Mutations in a nanobody directed at an Mth938-like domain

The target is an Mth938-like domain-containing protein, and the sequence used here may represent a single domain of it. The binder is a nanobody (VHH) of 114 residues.

Target sequence: MLTDKPSPKIDDFRFGRIIINNKPYHHDVIIFPDHIKPNWRRKEGHMLYVEDLEEVLAYSPDKLIVGCGTFSKMKVPESTLEILKSKGINVVVQKTQEACKTYNQLKQKSNIVAALHLTC

Starting nanobody: QVQLVETGGGLVQPGGSLRLSCTASGFTVSTKDMTWYRQAPGKQRELVAVIFPIENVANYTDSVRGRFTISRDNTKNMVYLQMNSLKPEDTAVYYCNVYGNTSWGQGTQVTVSS

Predicted starting complex, target first:
């Protein structure tokens, strides 16, 4: 257990800052079971298209948790959800504070990825 | 005891600029998350900008990103909000606060009108 490398843990979330494994991030992130993608940028800032999720699709998780911002300003089109479902990925869309809680509750129980928008 | 005094508000034309100041006492601004909020009449107080102590990293709501800049002066124990390209929808009472503090100052009125 001392050498165990568990999934990353979200230690804190505030508007515009997330702390993961004691390291602060100030831009959007994708959390994979074995690494963190910092500085995640989308083609359209307030829209999540499948093209923004290529690494997630390649990883092929059982579940994708989407944090859509503190005020839910990032929208997930139905077309994106349909593509993810067709690839066997269960998608949960929540405000980012709730998405962080869901991720921490589930990270050890399933193969999950979290794509988190930290601001609006 | 924590006190925050906001100044610098006023009447300005659309496209104009103002710099708001927040004078803090009872704590050191350099070690705390400092935030500007605003409240328009009949609306809820909303977050505008935050500055974090490590690396002085700032973040903003989308409606002000690129137009507003939060900063601090640790030698004066002050926080600023530089507001450029002001729009009528920026009209509000502006408040600063420190993370965890539930008391509010009087705020400073910003009115953007032609």
């Amino acid at each position: 257990m001392l050498t165990d490398k568990p999934s990353p843990k979200i230690d804190d979330f505030r508007f515009g800052r997330i702390i993961i494994n004691n390291k602060p991030y100030h831009h959007d992130v994708i959390i994979f079971p074995d690494h963190i993608k910092p500085n995640w940028r989308r083609k359209e800032g307030h829209m999540l298209y499948v093209e923004d999720l290529e690494e997630v699709l390649a990883y092929s998780p059982d579940k994708l948790i989407v944090g859509c911002g503190t005020f839910s300003k990032m929208k997930v089109p139905e077309s994106t959800l349909e593509i993810l479902k067709s690839k066997g990925i269960n998608v949960v869309v929540q405000k980012t504070q709730e998405a962080c809680k869901t991720y921490n509750q589930l990270k050890q129980k399933s193969n999950i990825v979290a794509a988190l928008h930290l601001t609006c | 005891q924590v006190q925050l005094v906001e100044t610098g508000g006023g009447l300005v034309q659309p496209g104009g600029s103002l710099r708001l100041s927040c004078t803090a006492s009872g704590f050191t601004v350099s070690t705390k998350d400092m935030t500007w909020y605003r409240q328009a009449p009949g609306k809820q107080r909303e977050l505008v900008a935050v500055i974090f102590p490590i690396e002085n990293v700032a973040n903003y709501t989308d409606s002000v990103r690129g137009r507003f800049t939060i900063s601090r002066d640790n030698t004066k124990n002050m926080v600023y909000l530089q507001m450029n390209s002001l729009k009528p929808e920026d009209t509000a009472v502006y408040y600063c606060n420190v993370y965890g503090n539930t008391s509010w100052g009087q705020g400073t009125q910003v009115t953007v009108s032609s």

Residues are numbered sequentially along each chain, not by an antibody scheme. The site on the target comprises R14, R17 and P24 in strands, and F15, G16, H26, H46, T119 and C120 in loops. All structures and effects described here are computed predictions, and none has been checked by experiment.

In the starting nanobody, D33 in CDR1 forms salt bridges with target R14 and R17. In CDR2, F52 lies against target G16, R17 and H26, V57 touches H26, and N59 hydrogen-bonds to the backbone of G16 and H26. Y99 in CDR3 rests on target R14. From the framework, L47 meets target F15 and D62 hydrogen-bonds to target H46. Each variant carries mutations in the nanobody and is compared with the baseline, the best design up to that point.

Against the starting baseline, the CDR2 pair N56D and V57A likely wins on predicted binding. Position 56 has no stable target contact as either asparagine or aspartate, and the smaller alanine at 57 still touches target H26. The contacts do not explain the gain, and neither mutation can be credited alone. Both are carried forward.

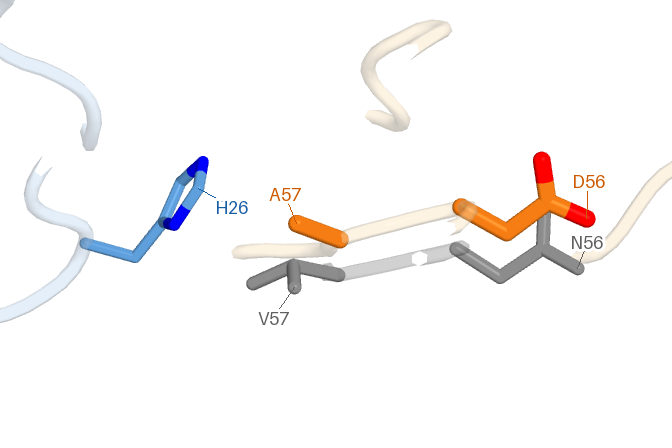
V57A and N56D near target H26, with old side chains in gray, new ones in orange and the target in blue. These views use one predicted model apiece and draw its polar contacts as dashes; a bond that most other predictions lack is treated as absent in the text.

F52L, in CDR2, seems to hurt predicted binding severely. The phenylalanine lies across target G16, R17 and H26, whereas the leucine variant cannot be placed reliably on the target. Leucine is also hydrophobic, so the site probably needs the flat ring, a shape that suits packing against glycine, arginine and histidine. F52 is retained.

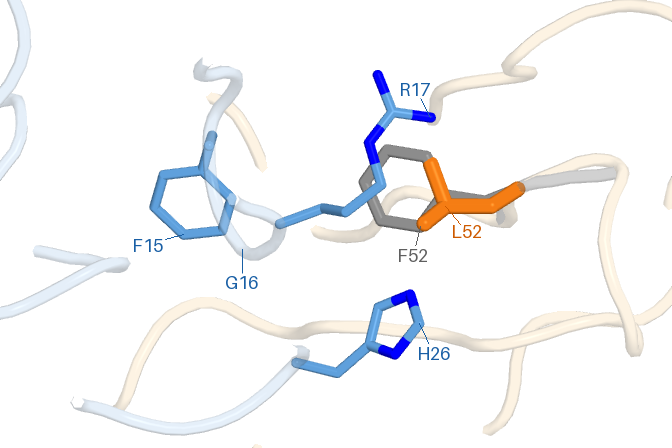
F52L overlaid on the baseline pose, with target F15, G16, R17 and H26.

The variant combining N59H in CDR2 with Y99W in CDR3 is predicted to be strongly detrimental. In the baseline, N59 hydrogen-bonds to the target backbone at G16 and H26, and Y99 rests on target R14. The variant has no dependable binding geometry. Either larger side chain might fit poorly, but their effects cannot be separated, and both are discarded.

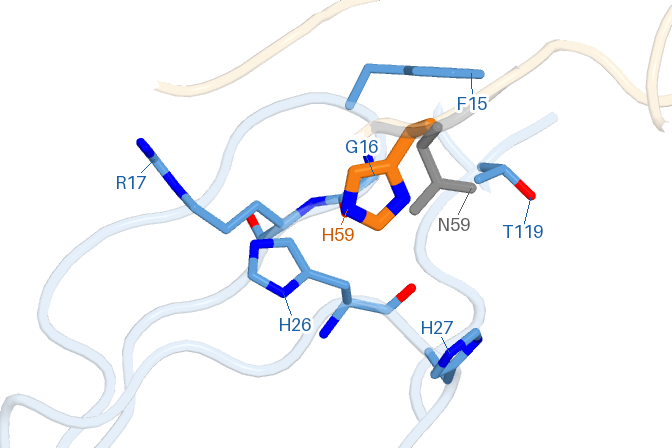
N59H overlaid on the baseline pose, with target F15, G16, R17, H26, H27 and T119.

Under P53A, the interface is expected to become much stronger. Neither proline nor alanine at this CDR2 position holds a steady contact with the target. However, nearby binder E55 gains a salt bridge to target R17, along with a hydrogen bond and packing against target H26. Removing the proline's backbone constraint plausibly lets the loop bring E55 into reach. P53A joins the baseline.

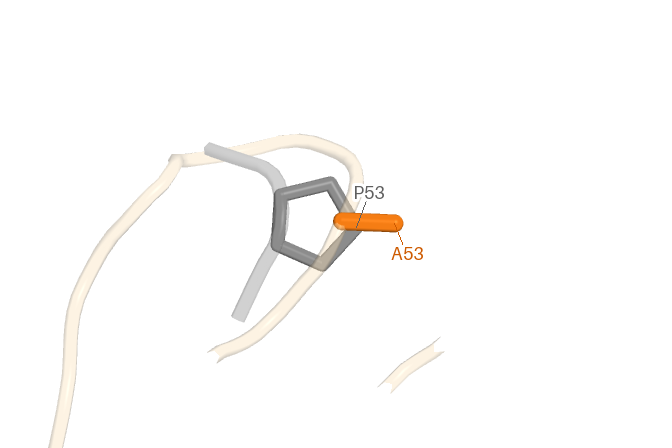
P53A, with no target residue close enough to be drawn.

Against this baseline, E55D with Y99E likely loses on predicted binding. The shorter D55 keeps its hydrogen bond and packing with target H26 but gives up the salt bridge to R17. Y99, which in this baseline packs against target R14 and F15 and hydrogen-bonds to the F15 backbone, gives way to a glutamate that only forms a salt bridge with R14. The new charge pair apparently does not offset the combined losses, and neither mutation is kept.

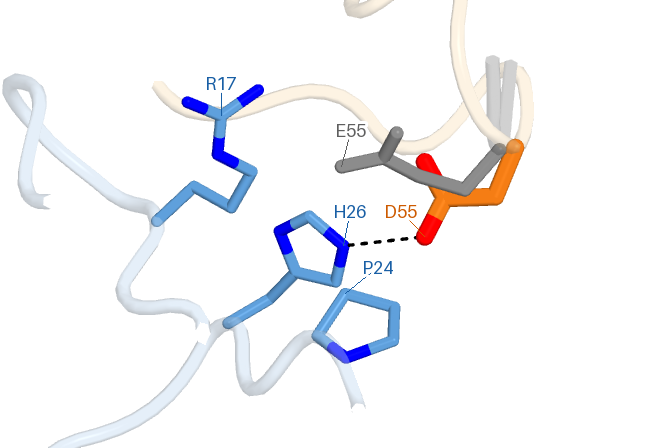
E55D with target R17, P24 and H26.

The CDR2 pair A57G and N59D seems to hurt modelled binding badly. A57 touches target H26 and N59 bonds to the backbone of G16 and H26, but the variant has no trustworthy placement. Glycine removes a side chain and loosens the backbone, while aspartate lacks the hydrogen-bond donor of asparagine. Either could be responsible, and the baseline stands.

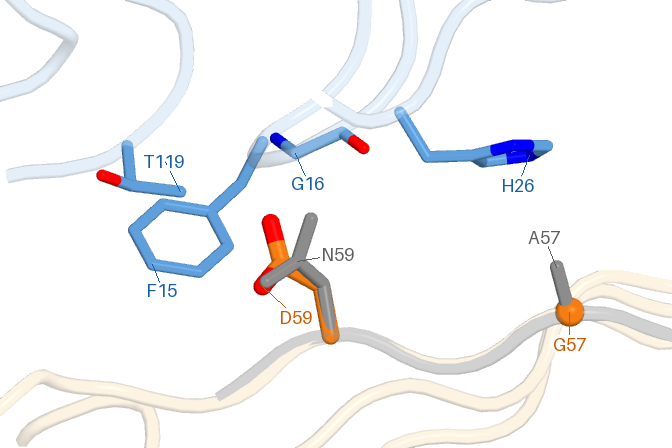
N59D and A57G overlaid on the baseline pose, with target F15, G16, H26 and T119.

For Y99K, the computed verdict is detrimental. Lysine still lies along target R14, but it brings a positive charge close to that arginine and loses the tyrosine's packing and backbone hydrogen bond at target F15. Repulsion and the missing contacts may both contribute. Y99 stays.

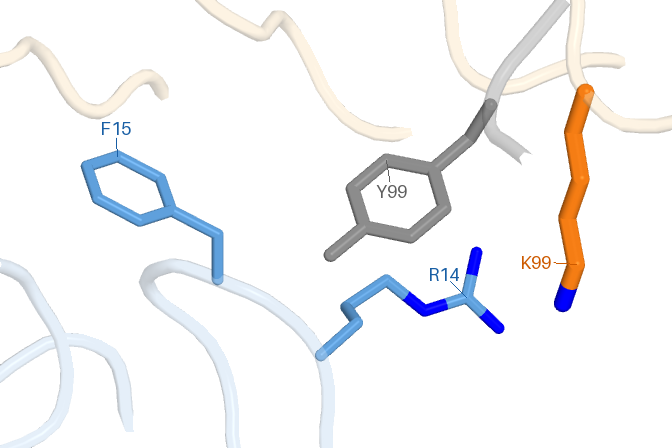
Y99K with target R14 and F15.

With E55I, the interface is predicted to become much weaker. The glutamate pairs with target R17 and hydrogen-bonds to H26, neither of which an isoleucine side chain can do, and no reliable complex emerges. This suggests that the position needs a polar group suited to those target residues. The mutation is dropped.

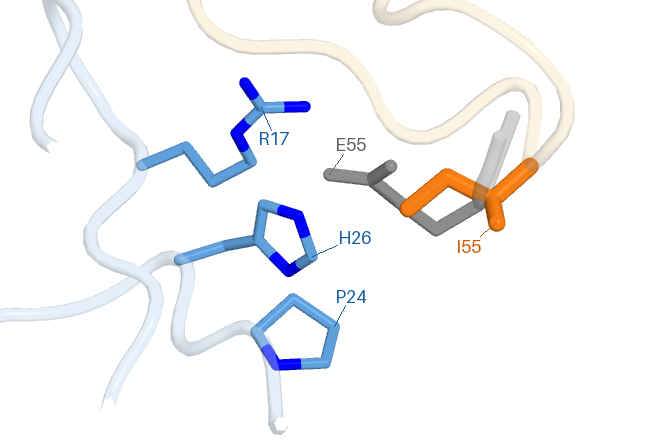
E55I overlaid on the baseline pose, with target R17, P24 and H26.

Compared with the baseline, D33G in CDR1 likely loses heavily on predicted binding. The aspartate forms salt bridges with both target R14 and R17, and with glycine in its place the nanobody finds no well-defined position. Since this is a single mutation, it points to D33 as an anchor for the arginine pair. The aspartate is kept.

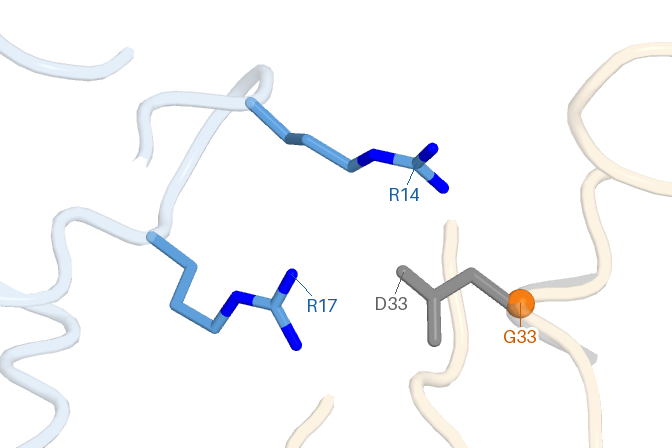
D33G overlaid on the baseline pose, with target R14 and R17.

F52I together with E55D appears to do great harm to predicted binding. In the baseline, F52 contacts target R14, G16, R17 and H26, and E55 engages R17 and H26. The variant's pose is too uncertain for contacts to be assigned. Loss of the ring would fit the F52L result, although this pair does not isolate it. Neither mutation is adopted.

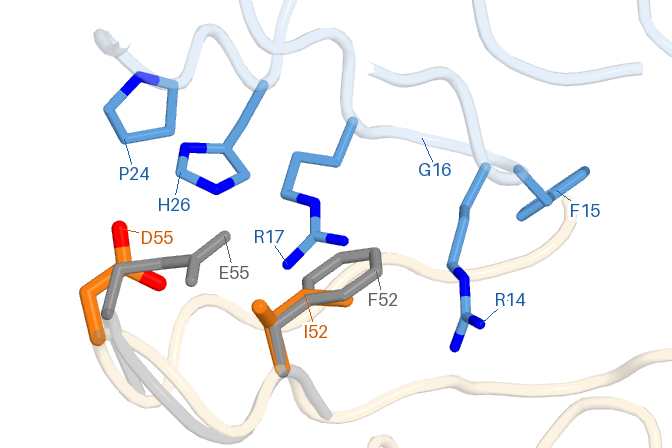
F52I and E55D overlaid on the baseline pose, with target R14, F15, G16, R17, P24 and H26.

The CDR2 variant carrying V50I and F52W is computed to be highly detrimental. V50 only grazes target F15, while F52 sits among the target arginines, G16 and H26. With both enlarged, no convincing binding mode is found. Crowding at either position is a possible cause, and keeping an aromatic residue at 52 is not sufficient here. The baseline is unchanged.

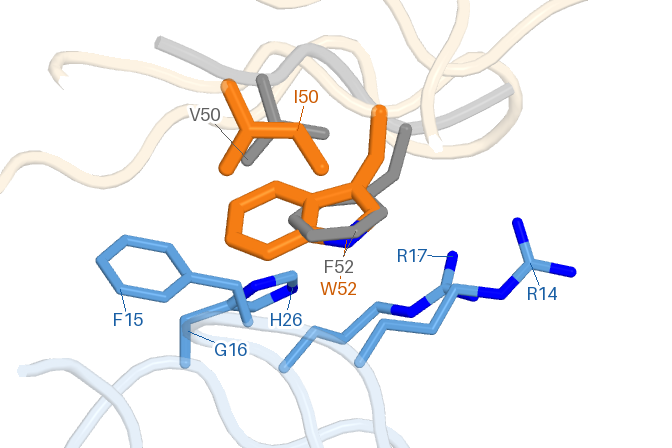
F52W and V50I with target R14, F15, G16, R17 and H26.

Under E55F, the modelled interface becomes far weaker. A phenyl ring could in principle stack on target H26 or R17, but it cannot reproduce the glutamate's hydrogen bond or salt bridge, and the variant does not settle into a reliable pose. As with isoleucine, hydrophobic bulk seems a poor substitute for the acidic group, so E55F is set aside.

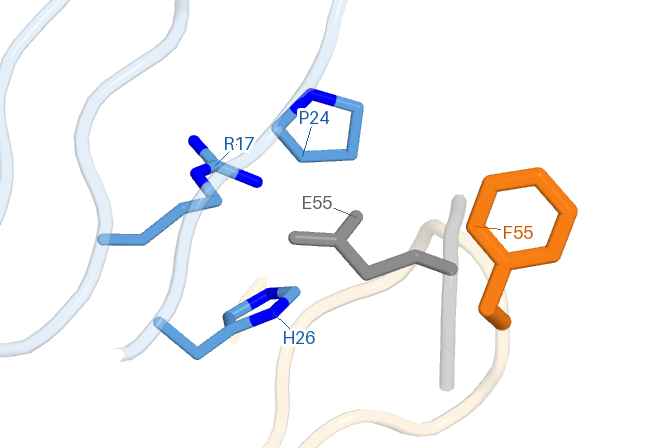
E55F overlaid on the baseline pose, with target R17, P24 and H26.

Against the baseline, V50R with Y99D is predicted to lose by a wide margin. Where V50 lightly brushes target F15, R50 places a positive charge near target R14. D99 touches R14 and forms a salt bridge with it, but lacks the tyrosine's contacts with F15. Repulsion at one position and lost packing at the other may both matter, and neither mutation is retained.

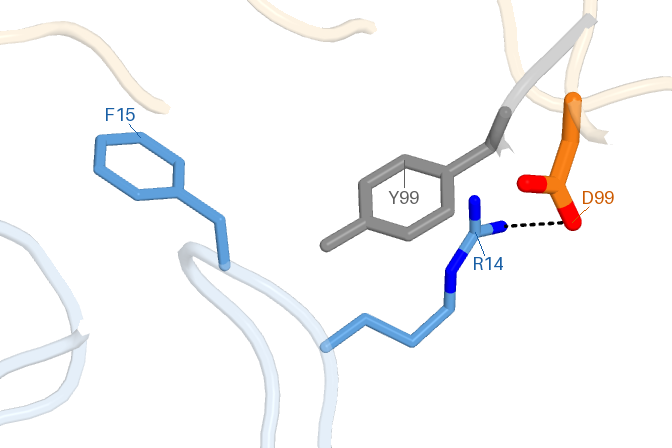
Y99D with target R14 and F15.

D33E combined with A57V seems to hurt predicted binding greatly. E33 keeps the salt bridge to target R14 but not the one to R17, and V57, the starting residue, touches target H26 as alanine does. Binder Y99 also loses its packing and backbone hydrogen bond with target F15. The longer acid may shift the fit around the arginines, though a contribution from valine cannot be excluded. Both mutations are rejected.

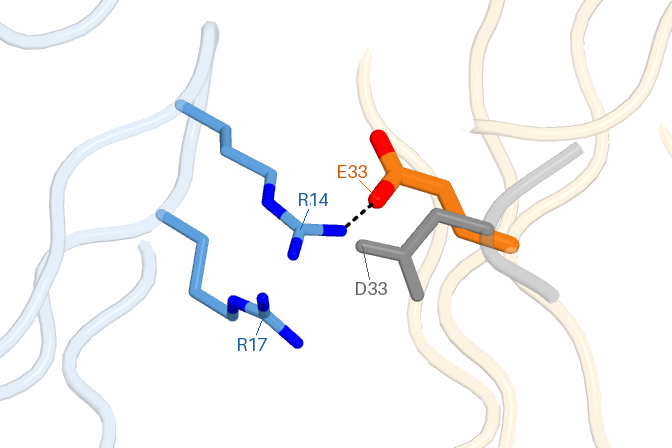
D33E with target R14 and R17.

The prediction for Y99R is detrimental. Arginine preserves packing against target R14, but its charge sits near both R14 and R17, and the contacts with F15 disappear. Every charged replacement at 99, of either sign, loses those F15 contacts, which suggests that repulsion is only part of the cost. Tyrosine remains in the baseline.

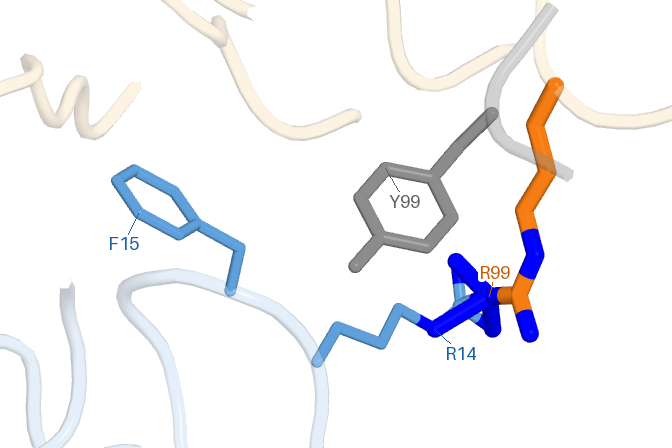
Y99R with target R14 and F15.

Under I54P and E55D, both in CDR2, the interface is expected to become stronger. Position 54 makes no lasting target contact before or after. D55 keeps the hydrogen bond to target H26, while losing the glutamate's packing there and its salt bridge to R17. These contacts do not account for the improvement. Proline may stabilize a useful loop shape, but neither mutation is tested alone. Both enter the baseline.

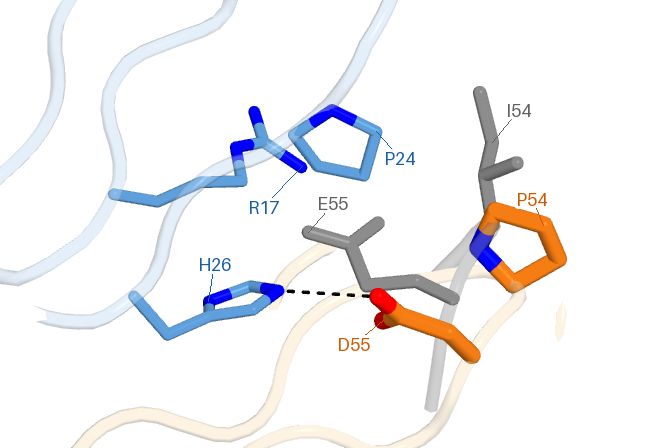
E55D and I54P with target R17, P24 and H26.

Against the updated baseline, A53T likely ties on predicted binding. Alanine at 53 now makes marginal contact with target R17, and threonine does the same. The position appears to have room for a slightly larger, polar side chain without gaining from it, and A53 is kept.

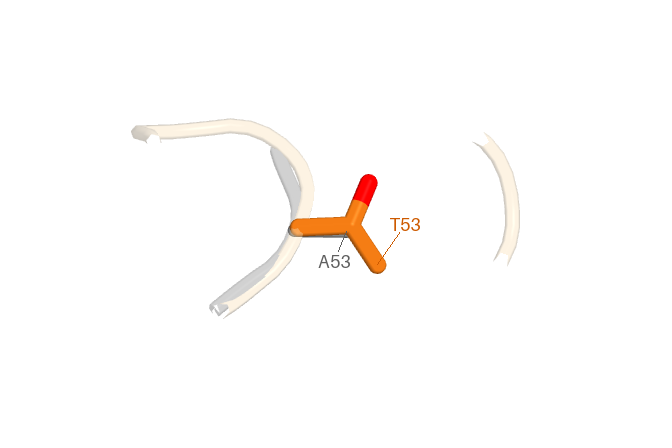
A53T, with no target residue close enough to be drawn.

The best design overall carries P53A, I54P, E55D, N56D and V57A, all in CDR2. It is predicted to bind far better than the starting nanobody, and its interface is modelled with confidence.

Final nanobody: QVQLVETGGGLVQPGGSLRLSCTASGFTVSTKDMTWYRQAPGKQRELVAVIFAPDDAANYTDSVRGRFTISRDNTKNMVYLQMNSLKPEDTAVYYCNVYGNTSWGQGTQVTVSS

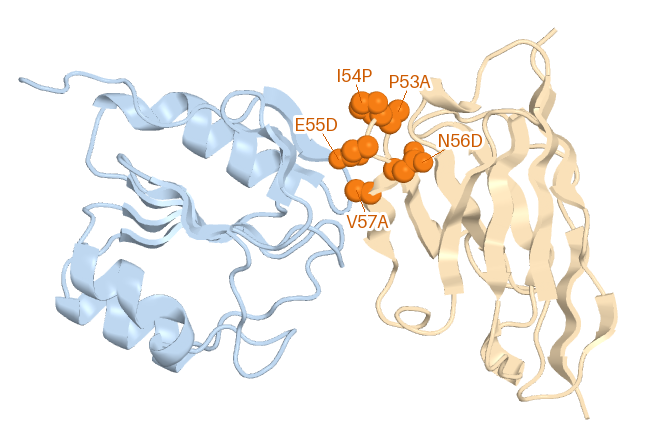
The final complex, with the target in pale blue, the binder in pale orange and side chains that differ from the start as orange spheres.

The predictions favor a binder that meets this target's arginines with acidic and aromatic side chains. On the nanobody, that means aspartate at 33 to bridge target R14 and R17, phenylalanine at 52 to cover R14, G16, R17 and H26, and tyrosine at 99 to engage both R14 and F15. Position 55 favors an acidic residue that hydrogen-bonds to target H26, and its salt bridge to R17 is dispensable, at least alongside P54. Binder N59 supplies hydrogen bonds to the target backbone, although it is only mutated in pairs. Binder A57 rests on target H26, while framework L47 and D62 contact target F15 and H46 and are never varied.

The predicted gains come from adjusting binder positions 53 to 57 while preserving the core contacts, most clearly by replacing the proline at 53. The predictions argue against removing the acid at 33, aliphatic replacements at 52, hydrophobic residues at 55 and positive charge at 99. With less certainty, because the evidence comes from paired mutations, they also disfavor a longer acid at 33, larger residues at 50 or 52, glycine at 57, replacement of N59, and an acid or tryptophan in place of Y99.